Sequence edits in a minibinder against a Nitrobacter vulgaris GlcG/HbpS family protein

The target is a GlcG/HbpS family heme-binding protein from Nitrobacter vulgaris.

Target sequence: MLSLLKARKIVDQATRRARELGVNISVAVCDNTGRLVALNQMDRSRGWEADRCSIGKAVAAAVSGLPSDRLMERLQRHGLRPISYVVPPRGQRGGLPVFQRGVVQGGCGVSGSATEAQDEECARAGIAAIEETIIESAPGGARSDIFIENRDVK

Starting binder sequence: MDKETIRITIERLKEILKNKDIPKVLNPEYFPEPFGPLVYETLKADPTEEGVKKMISFFEDML

Backbone model:
């Protein structure tokens, strides 16, 4: 279960990335049931739509394990309606799944940047703030860590 | 994504069609995690046999 402490770290770091990019965002984190856990809405974000869109993107990623735009594309390809947990946003980039130890625990959604790519970049930066680093023995994304573990085992 | 979980989800959707028990798509507990909420949110506005068939196609494309 994604804790409030971790969700706050995500939204705070996503907000910091938005400041570096010169944009004003809404960023939401929900757990894997789609329940809102934390939300940061920057003072100059595009208020009522940005918060609803960020929540919708977070839910999409949390319940599918896919980036929000990929889920929406797949649903549309099969003639299914886009999902909306709170308010019907358009399926678009900016929502990313939050994994912990390889298991989807929630989602992070961002709206309000100048581009969809910036929305997703802010979400990615936020999620990076809580990556659990199993320093030496974790199955990582890095191949060098894996090689070290295999050498030690055999 | 765990393909076994996807297969179980497909089988549960097929059971719903066979038994003509479409309202079960509105029960997230009927499906393995994390797909209960996904099925619910996708079909809740129009829970029909056609919608269930489309949902099966969606999950089959994920395999």
């Amino acid at each position: 279960m994604l804790s409030l402490l971790k969700a706050r770290k995500i939204v705070d770091q996503a907000t910091r990335r938005a400041r570096e990019l010169g944009v004003n965002i809404s960023v939401a984190v929900c757990d894997n049931t789609g329940r809102l856990v934390a939300l940061n809405q920057m003072d100059r974000s595009r208020g009522w739509e940005a918060d609803r869109c960020s929540i919708g993107k977070a839910v999409a990623a949390a319940v599918s394990g896919l980036p929000s735009d990929r889920l929406m594309e797949r649903l549309q390809r099969h003639g299914l309606r886009p999902i909306s947990y709170v308010v019907p946003p358009r399926g678009q980039r900016g929502g990313l799944p939050v994994f912990q130890r390889g298991v989807v625990q929630g989602g992070c959604g961002v709206s309000g940047s100048a581009t969809e790519a910036q929305d997703e970049e802010c979400a990615r930066a936020g999620i990076a703030a809580i990556e659990e680093t199993i320093i030496e023995s974790a199955p990582g994304g890095a191949r060098s860590d894996i090689f070290i573990e295999n050498r030690d085992v055999k | 994504m765990d393909k076994e979980t996807i297969r179980i989800t497909i089988e549960r959707l097929k059971e719903i069609l066979k038994n003509k028990d479409i309202p079960k798509v509105l029960n997230p507990e009927y499906f393995p995690e994390p797909f209960g909420p996904l099925v619910y949110e996708t079909l809740k506005a129009d829970p029909t046999e056609e919608g269930v068939k489309k949902m099966i196609s969606f999950f089959e494309d994920m395999l």

All structures and outcomes here are computed predictions, and none has been confirmed by experiment.

Trial 1. The edit p.Met62Glu replaces a methionine in binder helix 4 that only grazes target Arg74. It is predicted to improve binding, and the variant becomes the incumbent, or best design so far. Glu62 forms a salt bridge with target Arg74, while binder Asp61 loses its own. An acid suits this basic neighbor, but an exchange of bridges does not fully explain the gain.

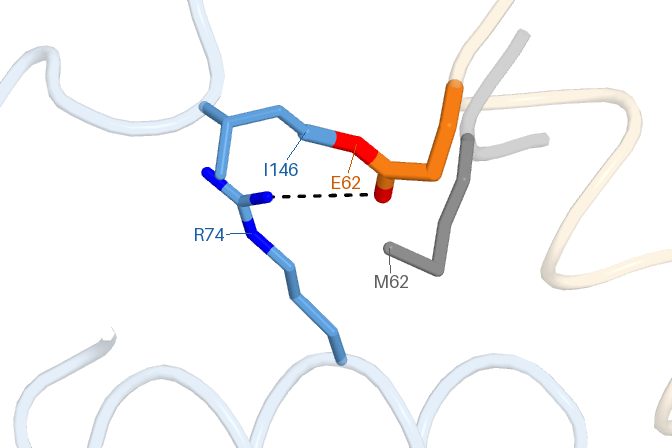
Close-up of p.Met62Glu with target Arg74 and Ile146, showing the old side chain in gray, the new one in orange and target residues in blue. Dashes in these pictures mark polar contacts in a single prediction; the description keeps to bonds found in a majority of the models.

Trial 2. The edit p.Pro37Val removes a helix 3 proline resting on target Thr33 and Val63. In silico, it should raise affinity, and it is carried forward. Val37 stays on target Val63, which binder Pro34 now also touches, and binder Leu38 reaches target Ile83. Valine may let this segment settle more closely on a nonpolar surface.

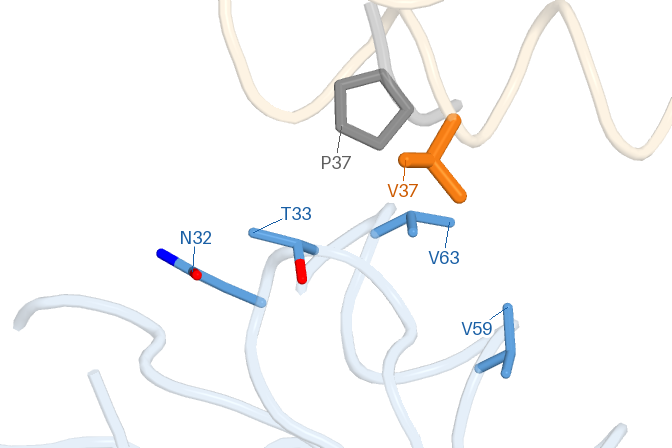
Close-up of p.Pro37Val with target Asn32, Thr33, Val59 and Val63.

Trial 3. In p.Met1Leu/p.Glu41Ser, the old N-terminal methionine touches target Ser64, and the helix 3 glutamate lies against target Ile83 with a backbone hydrogen bond to Ser84. Compared with the incumbent, the variant shows a large loss of predicted affinity. Leu1 shifts to target Gly65, and Ser41 makes only a backbone-to-backbone hydrogen bond with target Ile83. Lost side-chain packing may be responsible, but the edits cannot be separated.

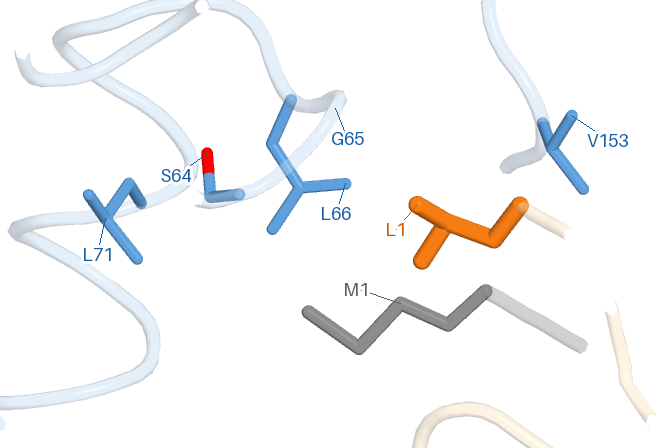
Close-up of p.Met1Leu with target Ser64, Gly65, Leu66 and Leu71.

Trial 4. The edit p.Glu41Lys reverses the charge of the same glutamate, beside target Ile83 and Ser84. The variant is predicted to bind about as well as the incumbent, which stays. Lys41 lies against target Val59 and Tyr85, and binder Leu38 and Thr42 gain hydrogen bonds to that tyrosine, while Leu38 leaves target Ile83. Side-chain length may matter more here than charge.

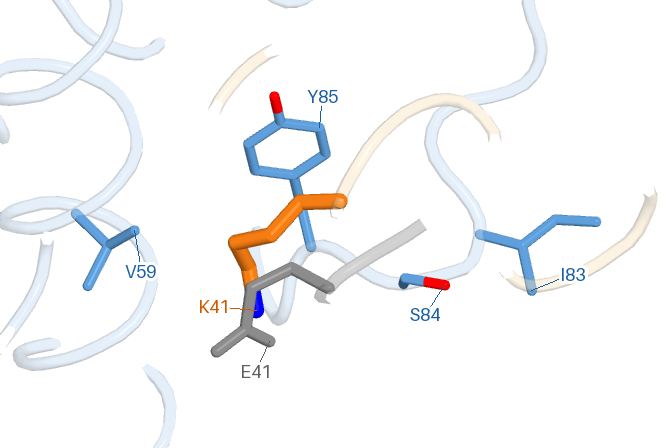
Close-up of p.Glu41Lys with target Val59, Ile83, Ser84 and Tyr85.

Trial 5. The pair p.Glu33Ile/p.Glu41Arg replaces a loop glutamate that brushes target Thr33 and the glutamate beside target Ile83 and Ser84. It is expected to improve binding, and both edits enter the incumbent. Ile33 meets target Asn32, Arg41 lies against target Tyr85, and binder Met1 reaches target Leu66. Isoleucine adds nonpolar surface and arginine pairs well with aromatic rings, so either or both could contribute.

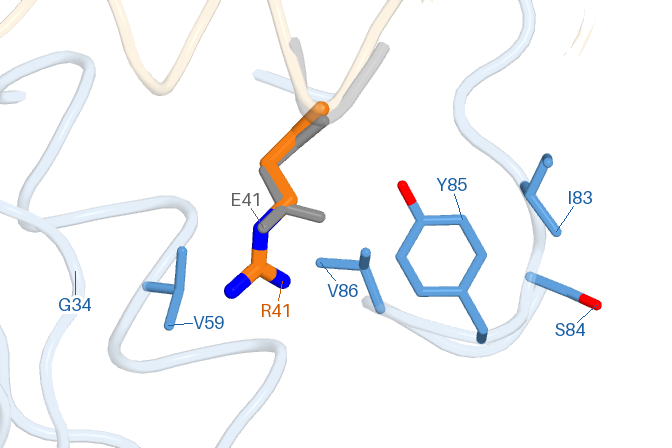
Close-up of p.Glu41Arg with target Val59, Ile83, Ser84 and Tyr85.

Trial 6. The edit p.Lys54Arg changes a helix 4 lysine that lies along target Gly79 and Leu80 and hydrogen bonds to the Gly79 backbone. In silico, it should not alter affinity, and it is not retained. Arg54 reproduces these contacts, as might be expected of another long, basic side chain.

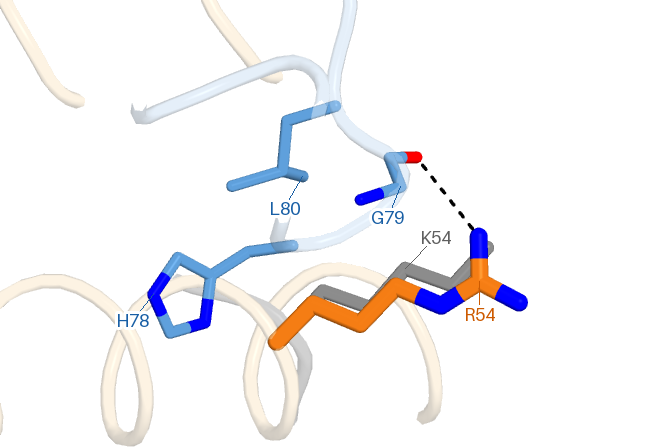
Close-up of p.Lys54Arg with target His78, Gly79 and Leu80.

Trial 7. In p.Pro34Ala/p.Leu38Ile, the old loop proline touches target Val63, and the helix 3 leucine touches target Val63 and Leu71. Modelled affinity is about level with that of the incumbent, which stays. Both new residues keep target Val63, and Ile38 trades target Leu71 for Ser64. Similar size and nonpolar character probably make the pair tolerable.

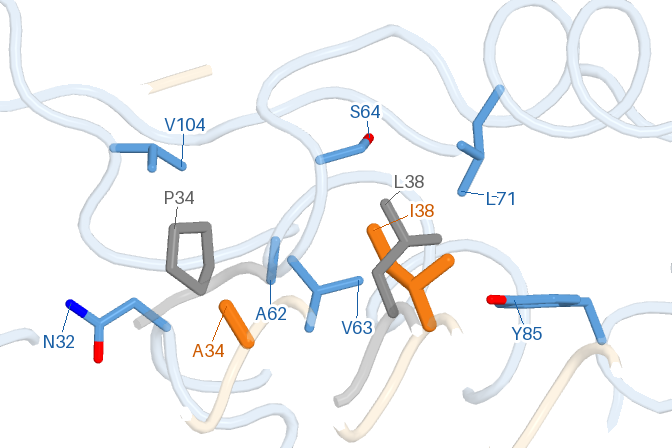
Close-up of p.Pro34Ala/p.Leu38Ile with target Val63, Ser64 and Leu71.

Trial 8. The pair p.Pro34Val/p.Thr42Val alters the proline on target Val63 and a helix 3 threonine on target Leu80. The variant is predicted to be a far worse binder than the incumbent. The valines keep those contacts and add target Asn32 and Leu75, respectively, but binder Ile33 leaves target Asn32 and binder Arg41 leaves target Tyr85. The new packing may displace more useful contacts, though neither edit is tested alone.

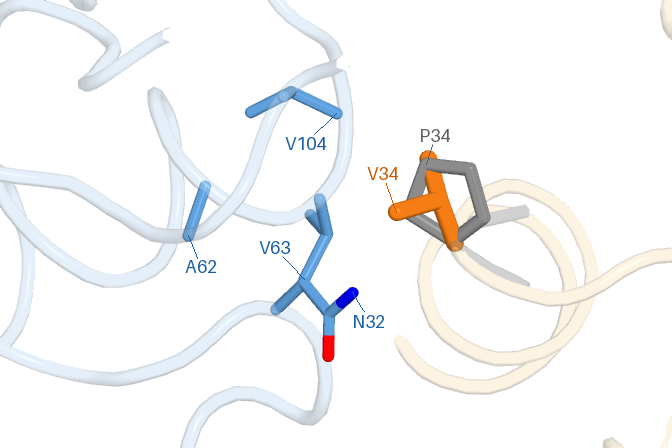
Close-up of p.Pro34Val with target Asn32, Ala62, Val63 and Val104.

Trial 9. The edit p.Pro28Gly replaces a loop proline with no persistent target contact. It is predicted to impair binding severely. Gly28 makes no lasting contact either, but binder Ile33 and Pro34 lose their hold on target Asn32 and Val63, while binder Asp61 gains a salt bridge with target Arg77. Flexible glycine may loosen the loop that positions Ile33 and Pro34.

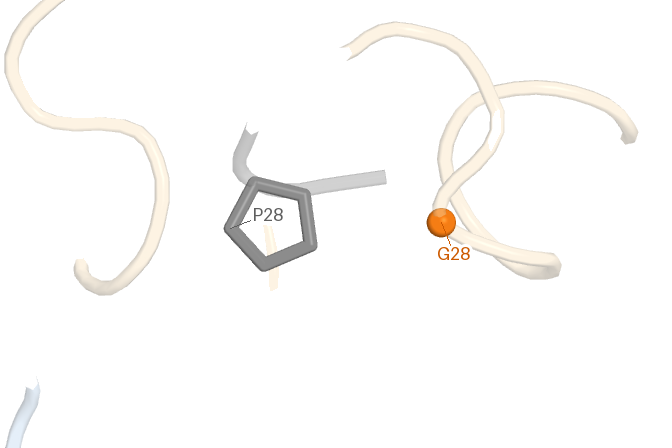
Close-up of p.Pro28Gly, with the old binder laid onto the new pose and no target residue near enough to draw.

Trial 10. The pair p.Glu29Asp/p.Lys54Arg shortens a loop glutamate that makes no lasting target contact and again replaces the lysine on target Gly79 and Leu80. In silico, it should leave affinity about unchanged, and the incumbent stays. Asp29 remains off the interface and Arg54 behaves as in trial 6, so both edits appear conservative.

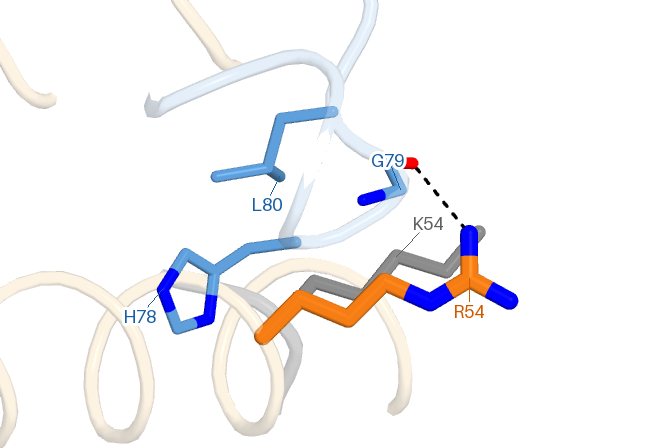
Close-up of p.Lys54Arg with target His78, Gly79 and Leu80.

Trial 11. The edit p.Ile22Thr changes a helix 2 isoleucine with no consistent target contact. Against the incumbent, it shows essentially no change in computed affinity and is not retained. Binder Pro34 gains contact with target Val104, but Thr22 stays clear of the target, which probably explains the tolerance.

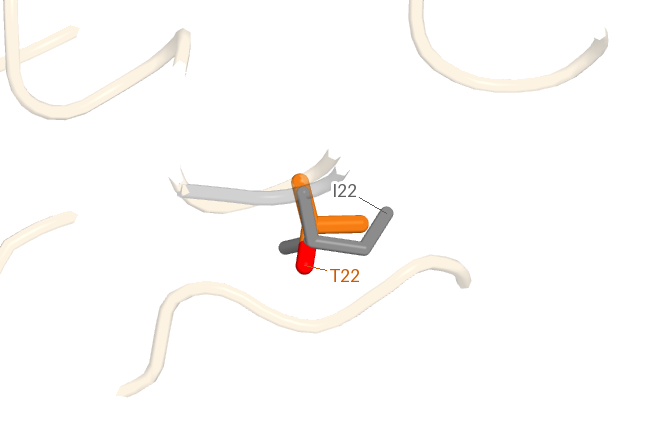
Close-up of p.Ile22Thr, with no target residue near enough to draw.

Trial 12. The pair p.Leu38Tyr/p.Lys44Leu replaces the leucine on target Val63 and Leu71 and a helix 3 lysine without a regular target partner. The variant is predicted to bind far more weakly than the incumbent. Tyr38 keeps both contacts and adds target Ser64 and a backbone hydrogen bond to Tyr85. Leu44 touches target Ser84, and binder Ser57 loses its hydrogen bond to target His78. The ring may be too bulky, although Leu44 could share the blame.

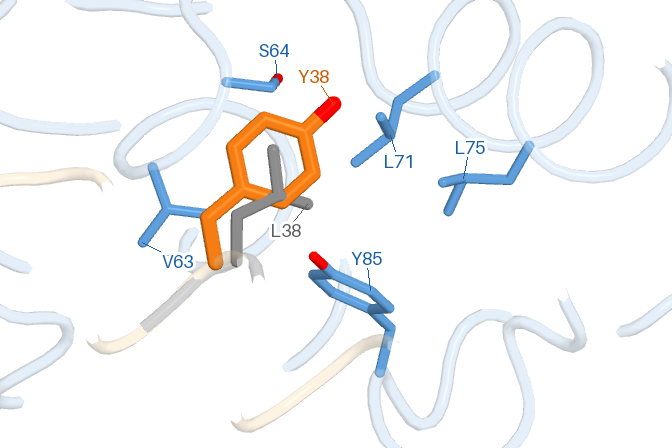
Close-up of p.Leu38Tyr with target Val63, Ser64, Leu71, Leu75 and Tyr85.

Trial 13. The edit p.Pro34Glu puts an acid in place of the proline on target Val63. It is expected to impair binding. Glu34 scarcely reaches that valine and binder Ile33 leaves target Asn32, losses that new contacts with target Val59, Arg74 and Arg77 elsewhere do not offset. Since alanine is tolerated in trial 7, a charged side chain on a nonpolar patch is a likelier cause than loss of the ring.

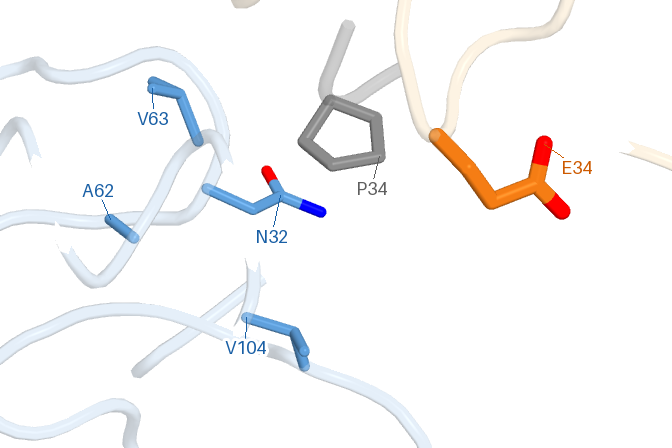
Close-up of p.Pro34Glu with target Asn32, Ala62, Val63 and Val104.

Trial 14. The edit p.Leu38Trp enlarges the leucine on target Val63 and Leu71. In silico, it should lower affinity sharply. The variant cannot be placed reliably on the target, so its contacts are unknown. Together with the isoleucine and tyrosine variants, this suggests room for a medium aliphatic side chain but not a large aromatic one.

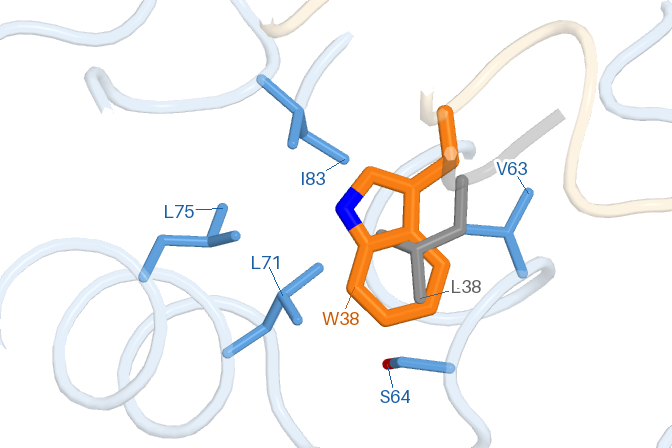
Close-up of p.Leu38Trp with target Val63, Ser64, Leu71, Leu75 and Ile83.

Trial 15. The edit p.Leu43Glu replaces a helix 3 leucine that only skims target Leu80. Relative to the incumbent, the variant shows a large loss of predicted affinity. Its binding mode is uncertain, and so slight an original contact does not explain the result. Leu43 may support the binder's own hydrophobic core, where a charge would be costly.

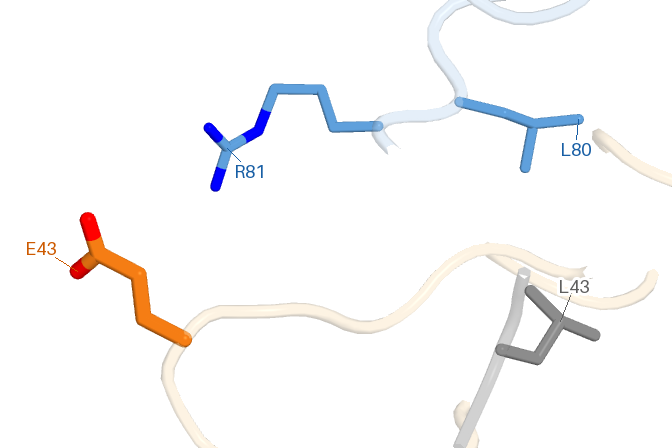
Close-up of p.Leu43Glu with target Leu80 and Arg81, the variant laid onto the earlier design's pose.

Trial 16. The edit p.Met1Phe replaces the terminal methionine, which now rests on target Ser64 and Leu66. The variant is predicted to be a worse binder than the incumbent. Phe1 finds no stable target contact. Methionine's slender, flexible chain may fit this edge better than a ring or the branched leucine of trial 3.

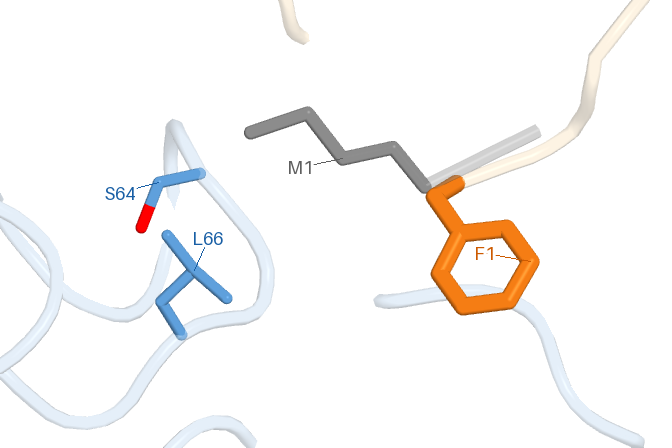
Close-up of p.Met1Phe with target Ser64 and Leu66.

Trial 17. The edit p.Phe58Trp enlarges a helix 4 ring seated against target Leu71, Arg74, Leu75 and His78, with a backbone hydrogen bond to His78. It is predicted to impair binding. Trp58 keeps the packing and reaches target Leu66, but the backbone bond disappears, as does the bond from binder Ser57 to target His78. The larger ring may push the helices out of their close fit.

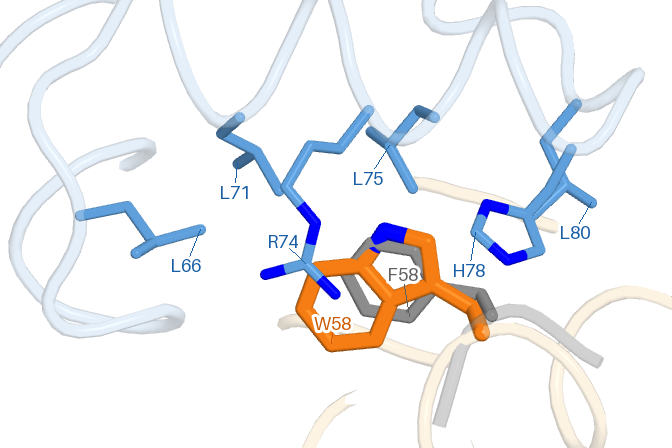
Close-up of p.Phe58Trp with target Leu66, Leu71, Arg74, Leu75 and His78.

Trial 18. The pair p.Lys54Ser/p.Glu62Ala shortens the lysine on target Gly79 and Leu80 and the glutamate bridging to target Arg74. In silico, it should not appreciably alter affinity, and the incumbent stays. Ser54 keeps target Leu80 and hydrogen bonds to the target His78 backbone, while Ala62 hardly touches target Arg74. Unless the edits offset each other, the salt bridge is dispensable, and the gain in trial 1 may partly reflect removal of methionine.

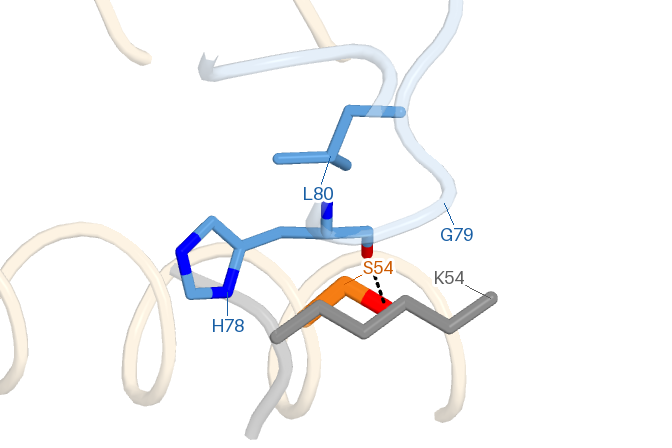
Close-up of p.Lys54Ser with target His78, Gly79 and Leu80.

Trial 19. The edit p.Ser57Gln lengthens a helix 4 serine that hydrogen bonds to target His78. The variant shows about the same modelled affinity as the incumbent and is not retained. Gln57 lies against the histidine instead, and this packing may compensate for the lost bond.

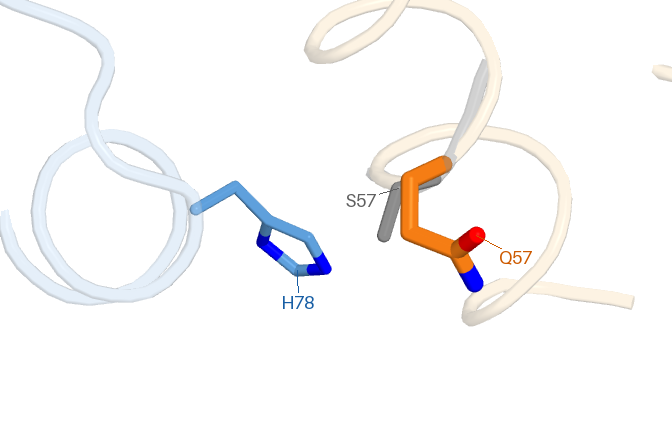
Close-up of p.Ser57Gln with target His78.

The best design overall is the incumbent from trial 5, p.Glu33Ile/p.Pro37Val/p.Glu41Arg/p.Met62Glu. It is predicted to bind far better than the starting design, with a confidently modelled interface.

Final binder sequence: MDKETIRITIERLKEILKNKDIPKVLNPEYFPIPFGVLVYRTLKADPTEEGVKKMISFFEDEL

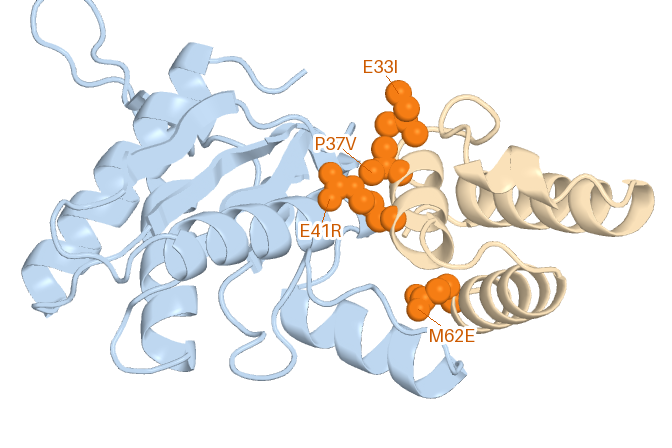
The whole final complex, with the target in pale blue, the binder in pale orange and side chains that differ from the start as orange spheres.

The predictions favor closely fitted nonpolar packing on target Val63, Leu71, Leu75 and Leu80. On the binder, this means a small nonpolar residue at position 34 (proline or perhaps alanine), valine at 37, leucine or perhaps isoleucine at 38, and phenylalanine at 58, with Thr42 and Met55 covering target Leu80. Around this center, they favor binder Met1 against target Ser64 and Leu66, and binder Ile33 and Arg41, supported only as a pair, against target Asn32 and Tyr85.

The polar contacts of helix 4 appear more forgiving. Binder position 54 accepts lysine, arginine or perhaps serine beside target Gly79 and Leu80, and position 57 accepts serine or glutamine beside target His78. At position 62, facing target Arg74, glutamate is favored over methionine, although alanine may also serve.

The predictions disfavor large aromatics at binder positions 1 and 38, tryptophan at 58 and glutamate at 34. They also favor keeping binder Pro28 and Leu43, which make little or no target contact but may hold the binding surface in shape.